Redesigning a minibinder against adaptin ear-binding coat-associated protein 1

The target is adaptin ear-binding coat-associated protein 1: MATELEYESVLCVKPDVSVYRIPPRASNRGYRASDWKLDQPDWTGRLRITSKGKTAYIKLEDKVSGELFAQAPVEQYPGIAVETVTDSSRYFVIRIQDGTGKRTGILSGTKLGKQVGKAGI

The starting binder is this miniprotein: MSEDEELEPVEEFVRSKRIGKTTLSMTATLYRKKDGKYRLKYYMDAFDENGKRIEPPKLIGEVDITEDEIPDFEENHFLLFLLYVVNQSENQ

Folding the sequences together gives this model.
């Protein structure tokens, strides 16, 4: 009984983000963007945040083809899947995965457009 | 350390969503620091069906930012709130 993905909802789209790979850290100190070399992104493209069940997905997709580069399943926030960076709001540490395994990446983006499916009071 | 001293609140957004009998809330407060730079603080709360806080507010994020990052504040708060409530929001 394969589950249909019709229930997946797009919650947000950011059309222009960059991903930088960072080495794994065994430190409990907070992440700082100033500790990284952020001059050449390892990937650029589009970000979508979707939900399916109780899991959010941060999907990184090619701007033109829509091909999935990687995604970060987020089963809990706060949690290890997405972490803030202490010296900038423009970067997040995300634990992305592709067909080769899990990786840690930094998400960077510019402010563009409006969120899809925004909720608020 | 220096990030915790004299903070003047400037702007605040609160987002809430009811999930079952619980209301989840995330507050993002922008502060001006003494040196003219800024600090964002994110707190989460949860309230029962009678509006009583289930636990003390929990600080879940604290970010030093520059003035040019302020326009991103509301969107970033929304993104983090989405991540928070999705894990809870498929009520039943």
């Amino acid at each position: 009984m394969a589950t249909e993905l019709e229930y997946e909802s797009v919650l947000c789209v950011k059309p222009d983000v960059s991903v930088y790979r960072i080495p794994p850290r065994a430190s409990n100190r907070g992440y700082r963007a100033s500790d990284w070399k952020l001059d050449q992104p390892d990937w650029t493209g589009r970000l979508r945040i979707t939900s399916k069940g109780k899991t959010a997905y941060i999907k990184l997709e090619d701007k033109v083809s829509g091909e999935l580069f990687a995604q970060a399943p987020v089963e809990q926030y706060p949690g290890i899947a997405v972490e803030t960076v202490t010296d900038s709001s423009r970067y997040f540490v995300i634990r992305i995965q592709d067909g080769t395994g899990k990786r840690t990446g930094i998400l960077s983006g510019t402010k563009l457009g409006k969120q899809v499916g925004k909720a608020g009071i | 350390m220096s990030e915790d001293e004299e903070l003047e609140p400037v702007e605040e957004f609160v987002r809430s969503k009811r999930i079952g009998k619980t209301t989840l809330s995330m507050t993002a407060t922008l502060y001006r620091k003494k040196d003219g730079k800024y600090r964002l603080k994110y707190y989460m709360d949860a309230f029962d069906e009678n509006g009583k806080r289930i636990e003390p507010p929990k600080l879940i994020g604290e970010v030093d930012i520059t003035e040019d990052e302020i326009p991103d504040f509301e969107e970033n708060h929304f993104l983090l709130f989405l991540l928070y409530v999705v894990n809870q929001s498929e009520n039943q």

Every structure here is predicted, and every verdict on binding is computed from those structures rather than measured.

The first variant makes two swaps in the binder, E75R and E90D. E75, on the binder's helix, forms a salt bridge with the target's K14, while E90 sits in a loop with no steady target contact. The pair is expected to weaken binding sharply, and the variant cannot be placed reliably on the target. Arginine would set a positive charge against K14, a plausible cause, but the two swaps cannot be separated.

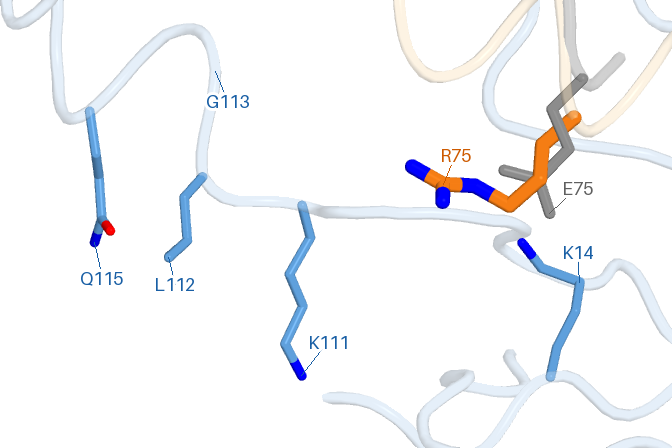
The binder's E75R near target K14, K111 and L112, with the old side chain gray, the new one orange and target residues blue. The close-ups each come from a single predicted structure, whose polar contacts are dashed; the text goes by what most predictions agree on, which may be fewer bonds.

The starting design remains the current lead. L79Q replaces a leucine on its helix that rests against the target's C12. Against the target, this makes for a worse predicted binder. Glutamine keeps C12 and also reaches K14 and I49, but the binder's M26 and Y84 lose touch with target Y77. A polar amide may sit poorly on this partly nonpolar patch, even though it has more neighbors.

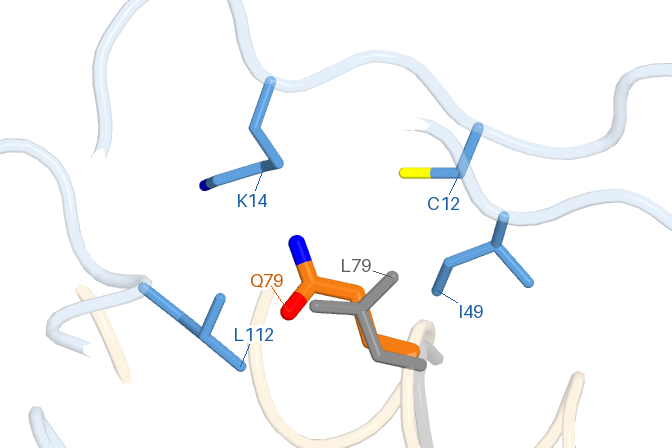
L79Q with target C12, K14, I49 and L112.

L80I alters the next helix residue, which lies against the target's aromatic Y77 and F92. When introduced into this binder, it impairs modelled binding. Isoleucine keeps both partners, yet the binder's M26 loses Y77, and its M44 and I60 lose P78, despite small gains elsewhere. Isoleucine branches close to the backbone, which may nudge the helix and the neighboring strands out of their fit.

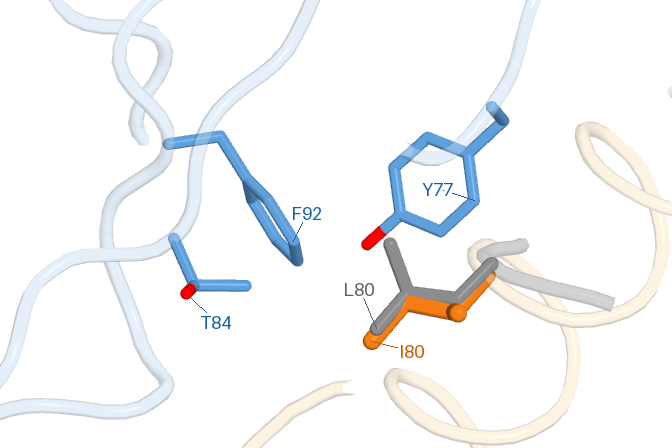
L80I with target Y77, T84 and F92.

E69A and D72H change two acidic residues in a binder loop. E69 hydrogen-bonds to the target's S88 and the backbone of S89 and touches R90, with which D72 forms a salt bridge. For this pair, the model expects binding to fall steeply, and it finds no dependable arrangement for the complex. Removing two negative charges beside an arginine is a likely reason, though neither swap is tested alone.

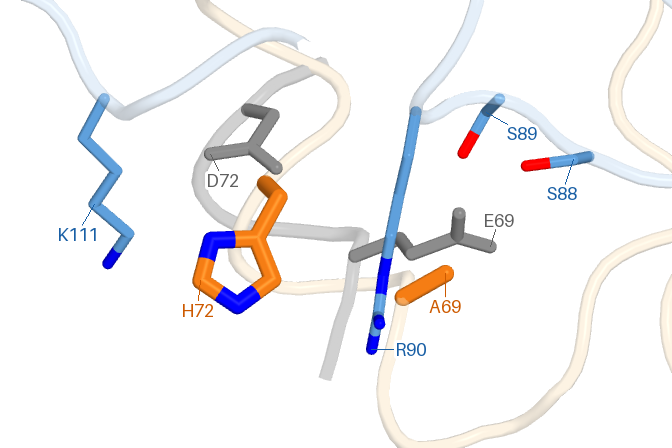
E69A and D72H with target S88, S89, R90 and K111.

M1G and P9K change the binder's first residue and a proline in its first strand, neither in steady contact with the target. In this variant, predicted recognition of the target is better, and it becomes the current lead. The new residues also stay clear of the target, and the only added contact is between the binder's L79 and target K14. Replacing proline could make the strand more regular, but the contacts do not explain the gain or say which swap supplies it.

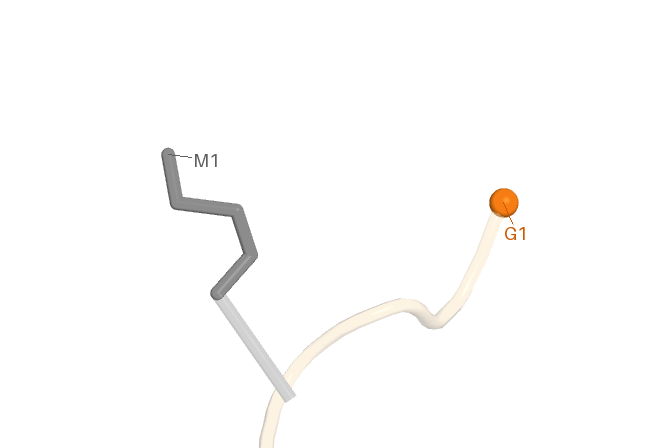
M1G, with the old binder laid onto the new pose and no target residue close enough to draw.

E74R and N87F both fall on the binder's helix. E74 has no steady partner, whereas N87 hydrogen-bonds to the target backbone at K54 and along V74 to Y77. Against the current lead, the pair is predicted to leave a poorer binder. R74 finds no partner either. F87 lies against A56 and V74 to Y77 without those hydrogen bonds, the binder shifts, and its M44 and I60 lose target P78. The bulky ring may force this movement, although E74R could contribute.

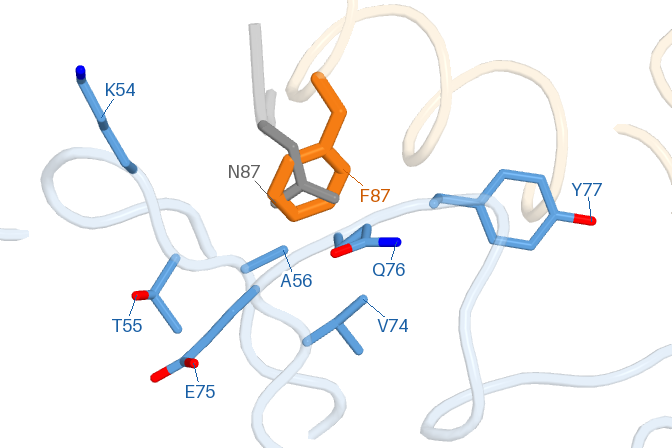
N87F with target K54, A56, V74, E75, Q76 and Y77.

D68F and E75D each change a binder residue that forms a salt bridge. Loop residue D68 pairs with the target's R90, to which it also makes a backbone hydrogen bond, and E75 pairs with K14. Together they are expected to weaken binding greatly. F68 has no steady contact, D75 only grazes K14 and G109, and the binder's E69 loses its hydrogen bond to the S89 backbone. Phenylalanine has no charge to offer and aspartate may be too short, so either loss could matter.

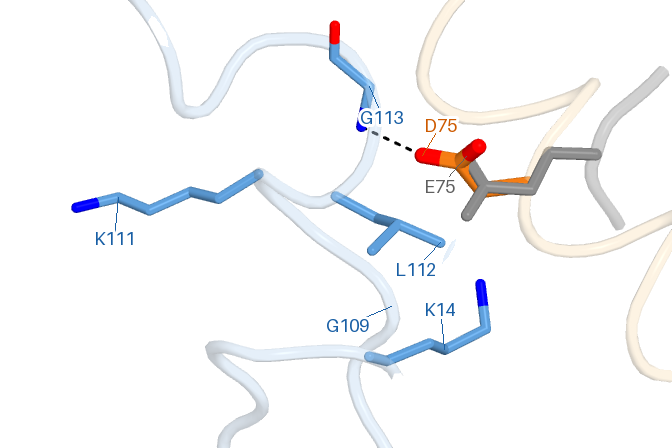
The binder's E75D with target K14, G109, K111, L112 and G113.

L83Q replaces a helix leucine nestled among the target's V74, Y77 and V82. This makes for a much worse predicted binder, with no trustworthy placement on the target. As a lone swap, it shows that the position matters. The site is hydrophobic, and an amide buried there would probably give up its hydrogen bonds to water without finding replacements.

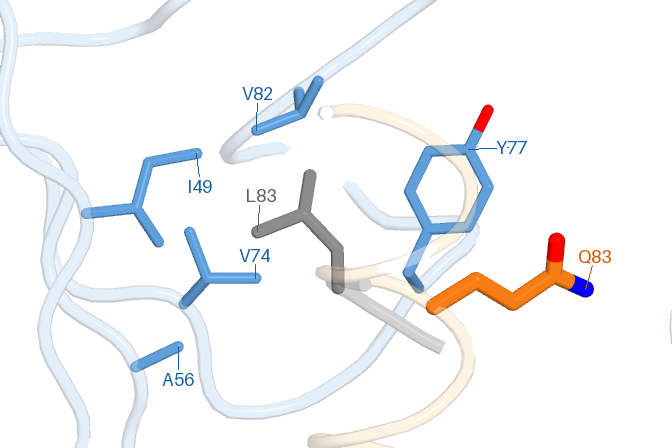
L83Q with target I49, A56, V74, Y77 and V82.

M44L changes a residue on the binder's third strand that touches the target's P78. It improves modelled binding and joins M1G and P9K in the current lead. Leucine touches the same proline, and no other contacts change. Being less flexible than methionine, it may offer the ring a steadier nonpolar surface.

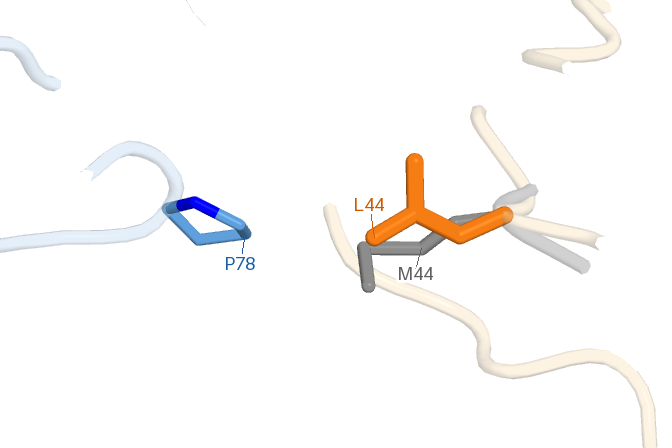
M44L with target P78.

I60V shortens a side chain on the fourth strand that also meets the target's P78. The model expects binding to hold roughly steady, and the swap is not kept. Valine still reaches P78, while the binder's V86 loses contact with target K54. The extra carbon of isoleucine seems to add little here.

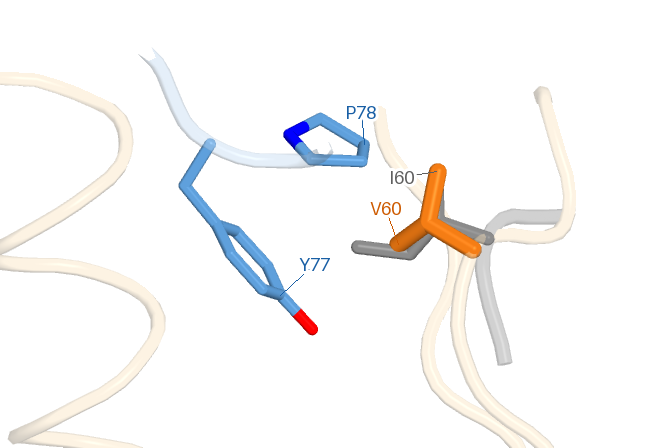
I60V with target Y77 and P78.

L83K and E90N alter the binder's leucine among target V74, Y77 and V82, and its loop glutamate, which in the current lead touches K54. Predicted recognition is far poorer, and the model cannot settle on a bound arrangement. Burying a charge in the hydrophobic site would fit the result for L83Q, but losing the acid beside K54 may hurt too.

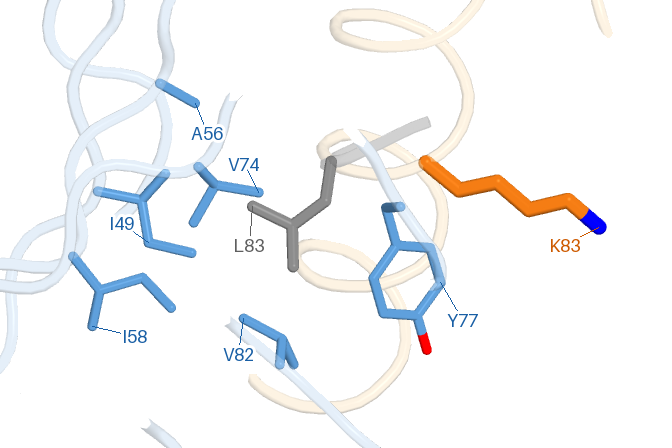
L83K with target I49, A56, I58, V74, Y77 and V82.

E69D and L79P come next. The binder's E69 hydrogen-bonds to target S88 and S89 and touches R90, and its L79 meets C12 and K14. The pair is predicted to leave binding about the same, so the lead stands. D69 retains just a backbone hydrogen bond to S89, and P79 retains C12. The binder's D68 and D72 lose their salt bridges to R90 and its N76 loses a hydrogen bond to S89, while its L44 and I60 gain Y77 and its V63 gains D87. These changes may offset one another, although such tolerance of a helix proline deserves caution.

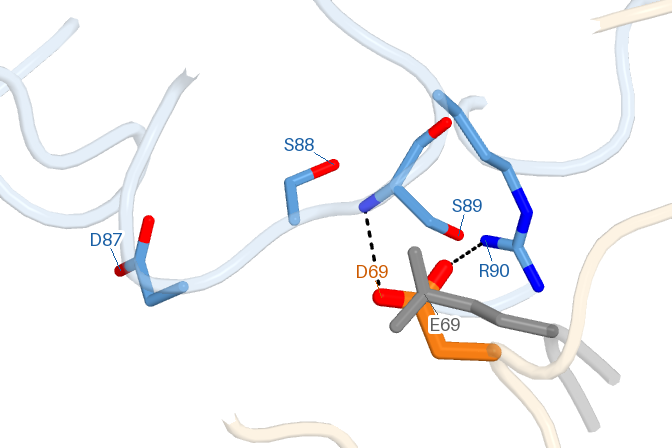
E69D with target D87, S88, S89 and R90.

L83A and V86A trim two side chains on the binder's helix. L83 contacts the target's V74, Y77 and V82, and V86 contacts S51, K54 and A56. The swaps are expected to weaken binding severely, and no reliable complex emerges. Alanine is nonpolar but probably too small to fill these spaces. The share due to V86A is unknown.

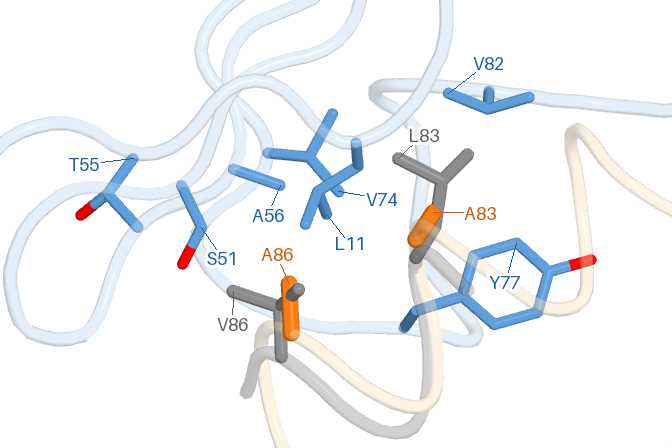
V86A and L83A with target L11, S51, A56, V74, Y77 and V82.

L80K and N87G revisit two helix positions. In the current lead, L80 lies against the target's Y77 and F92, and N87 hydrogen-bonds to the backbone of target E75 and touches Q76. The pair makes for an essentially unchanged predicted binder and is not carried forward. K80 keeps both aromatic partners and adds a hydrogen bond to Y77, perhaps because its long, unbranched chain can stand in for leucine. G87 only brushes target K54 and E75, and the binder's L44 and L79 lose P78 and K14, respectively. Either the asparagine is dispensable or the lysine makes up for it.

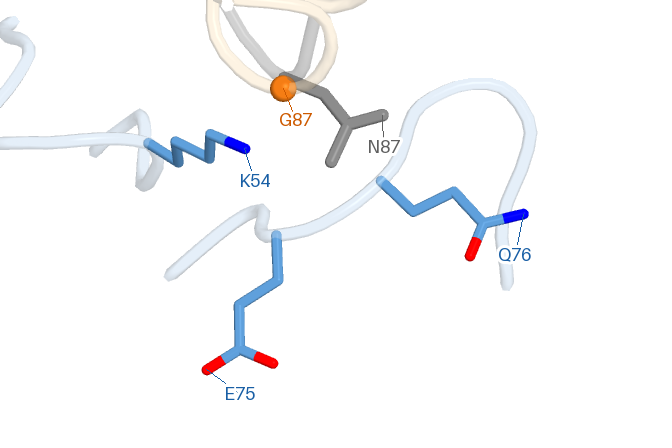
N87G with target K54, E75 and Q76.

E90R reverses the charge of the binder's loop residue that touches target K54. It greatly impairs modelled binding, leaving the binder without a credible position on the target. Repulsion from K54 is a reasonable guess. The earlier variants carrying E90D and E90N also fared badly, which fits a preference for glutamate, though each had a second swap.

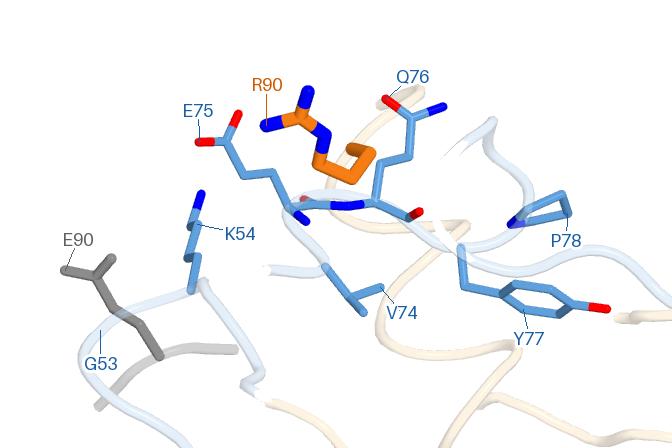
E90R laid onto the earlier design's pose, with target G53, K54 and V74 to P78.

E5S and A28L change a loop residue near the binder's start and an alanine on its second strand, both without steady target contacts. The model expects binding to rise, and both swaps enter the current lead. Neither new residue engages the target. However, the binder's Y42 now touches and hydrogen-bonds to target T84, and its H77 meets S89, while hydrogen bonds from its E69 to S88 and its N87 to target E75 disappear. The effect seems indirect, perhaps a small adjustment of the fold, and cannot be assigned to one swap.

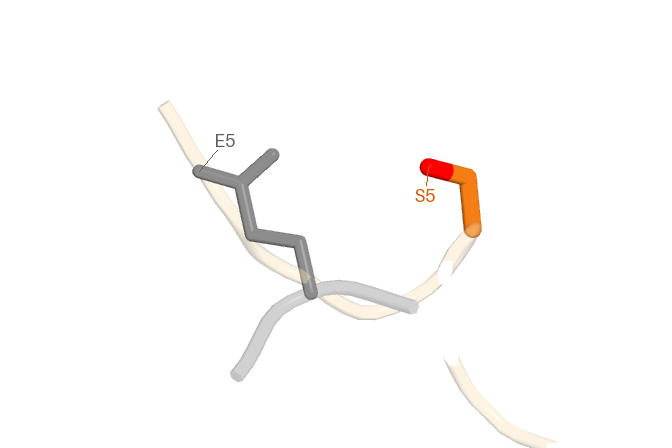
E5S, with the old binder laid onto the new pose and no target residue close enough to draw.

N76D puts a charge on a helix residue that hydrogen-bonds to the backbone of the target's S89 and touches F92 and L112. Predicted recognition is poorer. Aspartate keeps F92 and gains a salt bridge with K14, but loses L112 and the bond to S89. Unlike asparagine, its side chain cannot donate a hydrogen bond, and the new salt bridge apparently does not repay the loss.

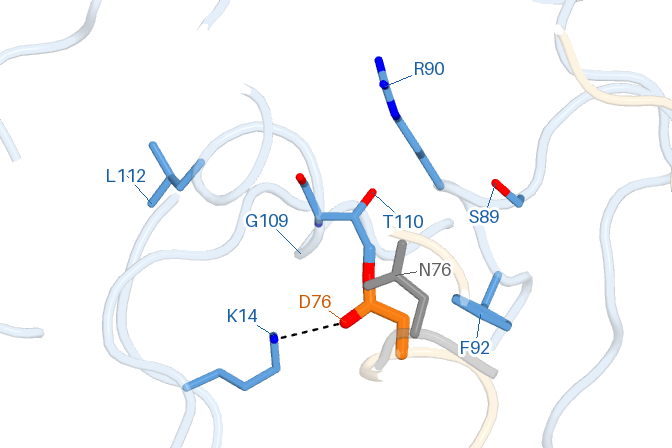
N76D with target K14, S89, R90, F92 and L112.

I65L changes a fourth-strand residue that rests against the target's S89. Against the current lead, it is predicted to leave the binder about as good, and it is not adopted. Leucine keeps the contact, and the binder's E69 regains its hydrogen bond to S88. Either nonpolar shape seems to serve.

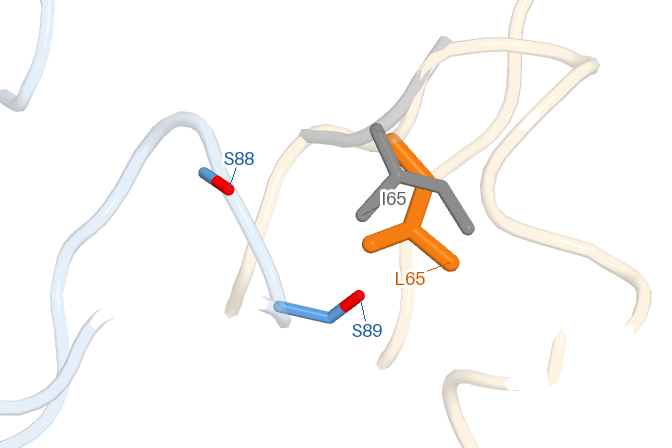
I65L with target S88 and S89.

The best design overall carries M1G, E5S, P9K, A28L and M44L. It is predicted to bind far better than the start, with a confidently modelled interface. Its sequence is: GSEDSELEKVEEFVRSKRIGKTTLSMTLTLYRKKDGKYRLKYYLDAFDENGKRIEPPKLIGEVDITEDEIPDFEENHFLLFLLYVVNQSENQ

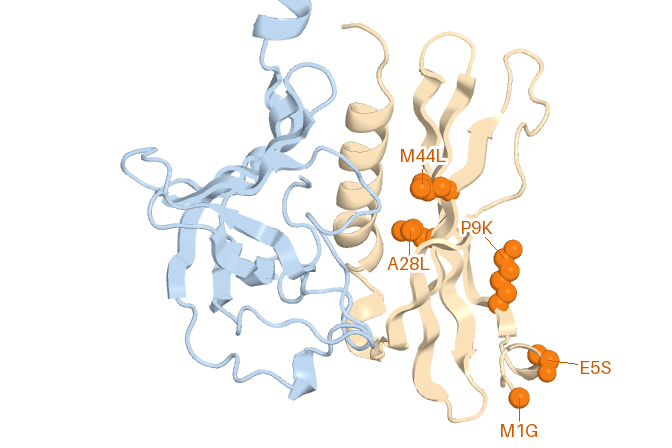
The whole final complex, with the target pale blue, the binder pale orange and side chains that differ from the start as orange spheres.

The predictions favor a binder whose helix presents a full-sized hydrophobic side chain, L83, to the target's I49, V74, Y77 and V82, with L82 and V86 alongside. They prefer leucine to isoleucine at binder position 80, against Y77 and F92, and leucine to glutamine at 79. On the binder's strands, they favor leucine over methionine at 44, facing P78, and accept similar nonpolar residues at 60 and 65. The binder's D64 pairs backbone to backbone with target T86, and its Y42 meets T84.

Around this core, the predictions favor the neutral amide of the binder's N76 at the S89 backbone and its glutamate at 90 beside K54. With less certainty, since the evidence comes from paired swaps, they favor keeping the binder's E75 and the acidic loop of D68, E69 and D72 facing R90. They argue against polar residues at binder position 83, arginine at 90, and probably against shrinking 83 and 86 together or placing a bulky ring at 87. Positions away from the interface also merit attention, since most of the retained swaps lie there.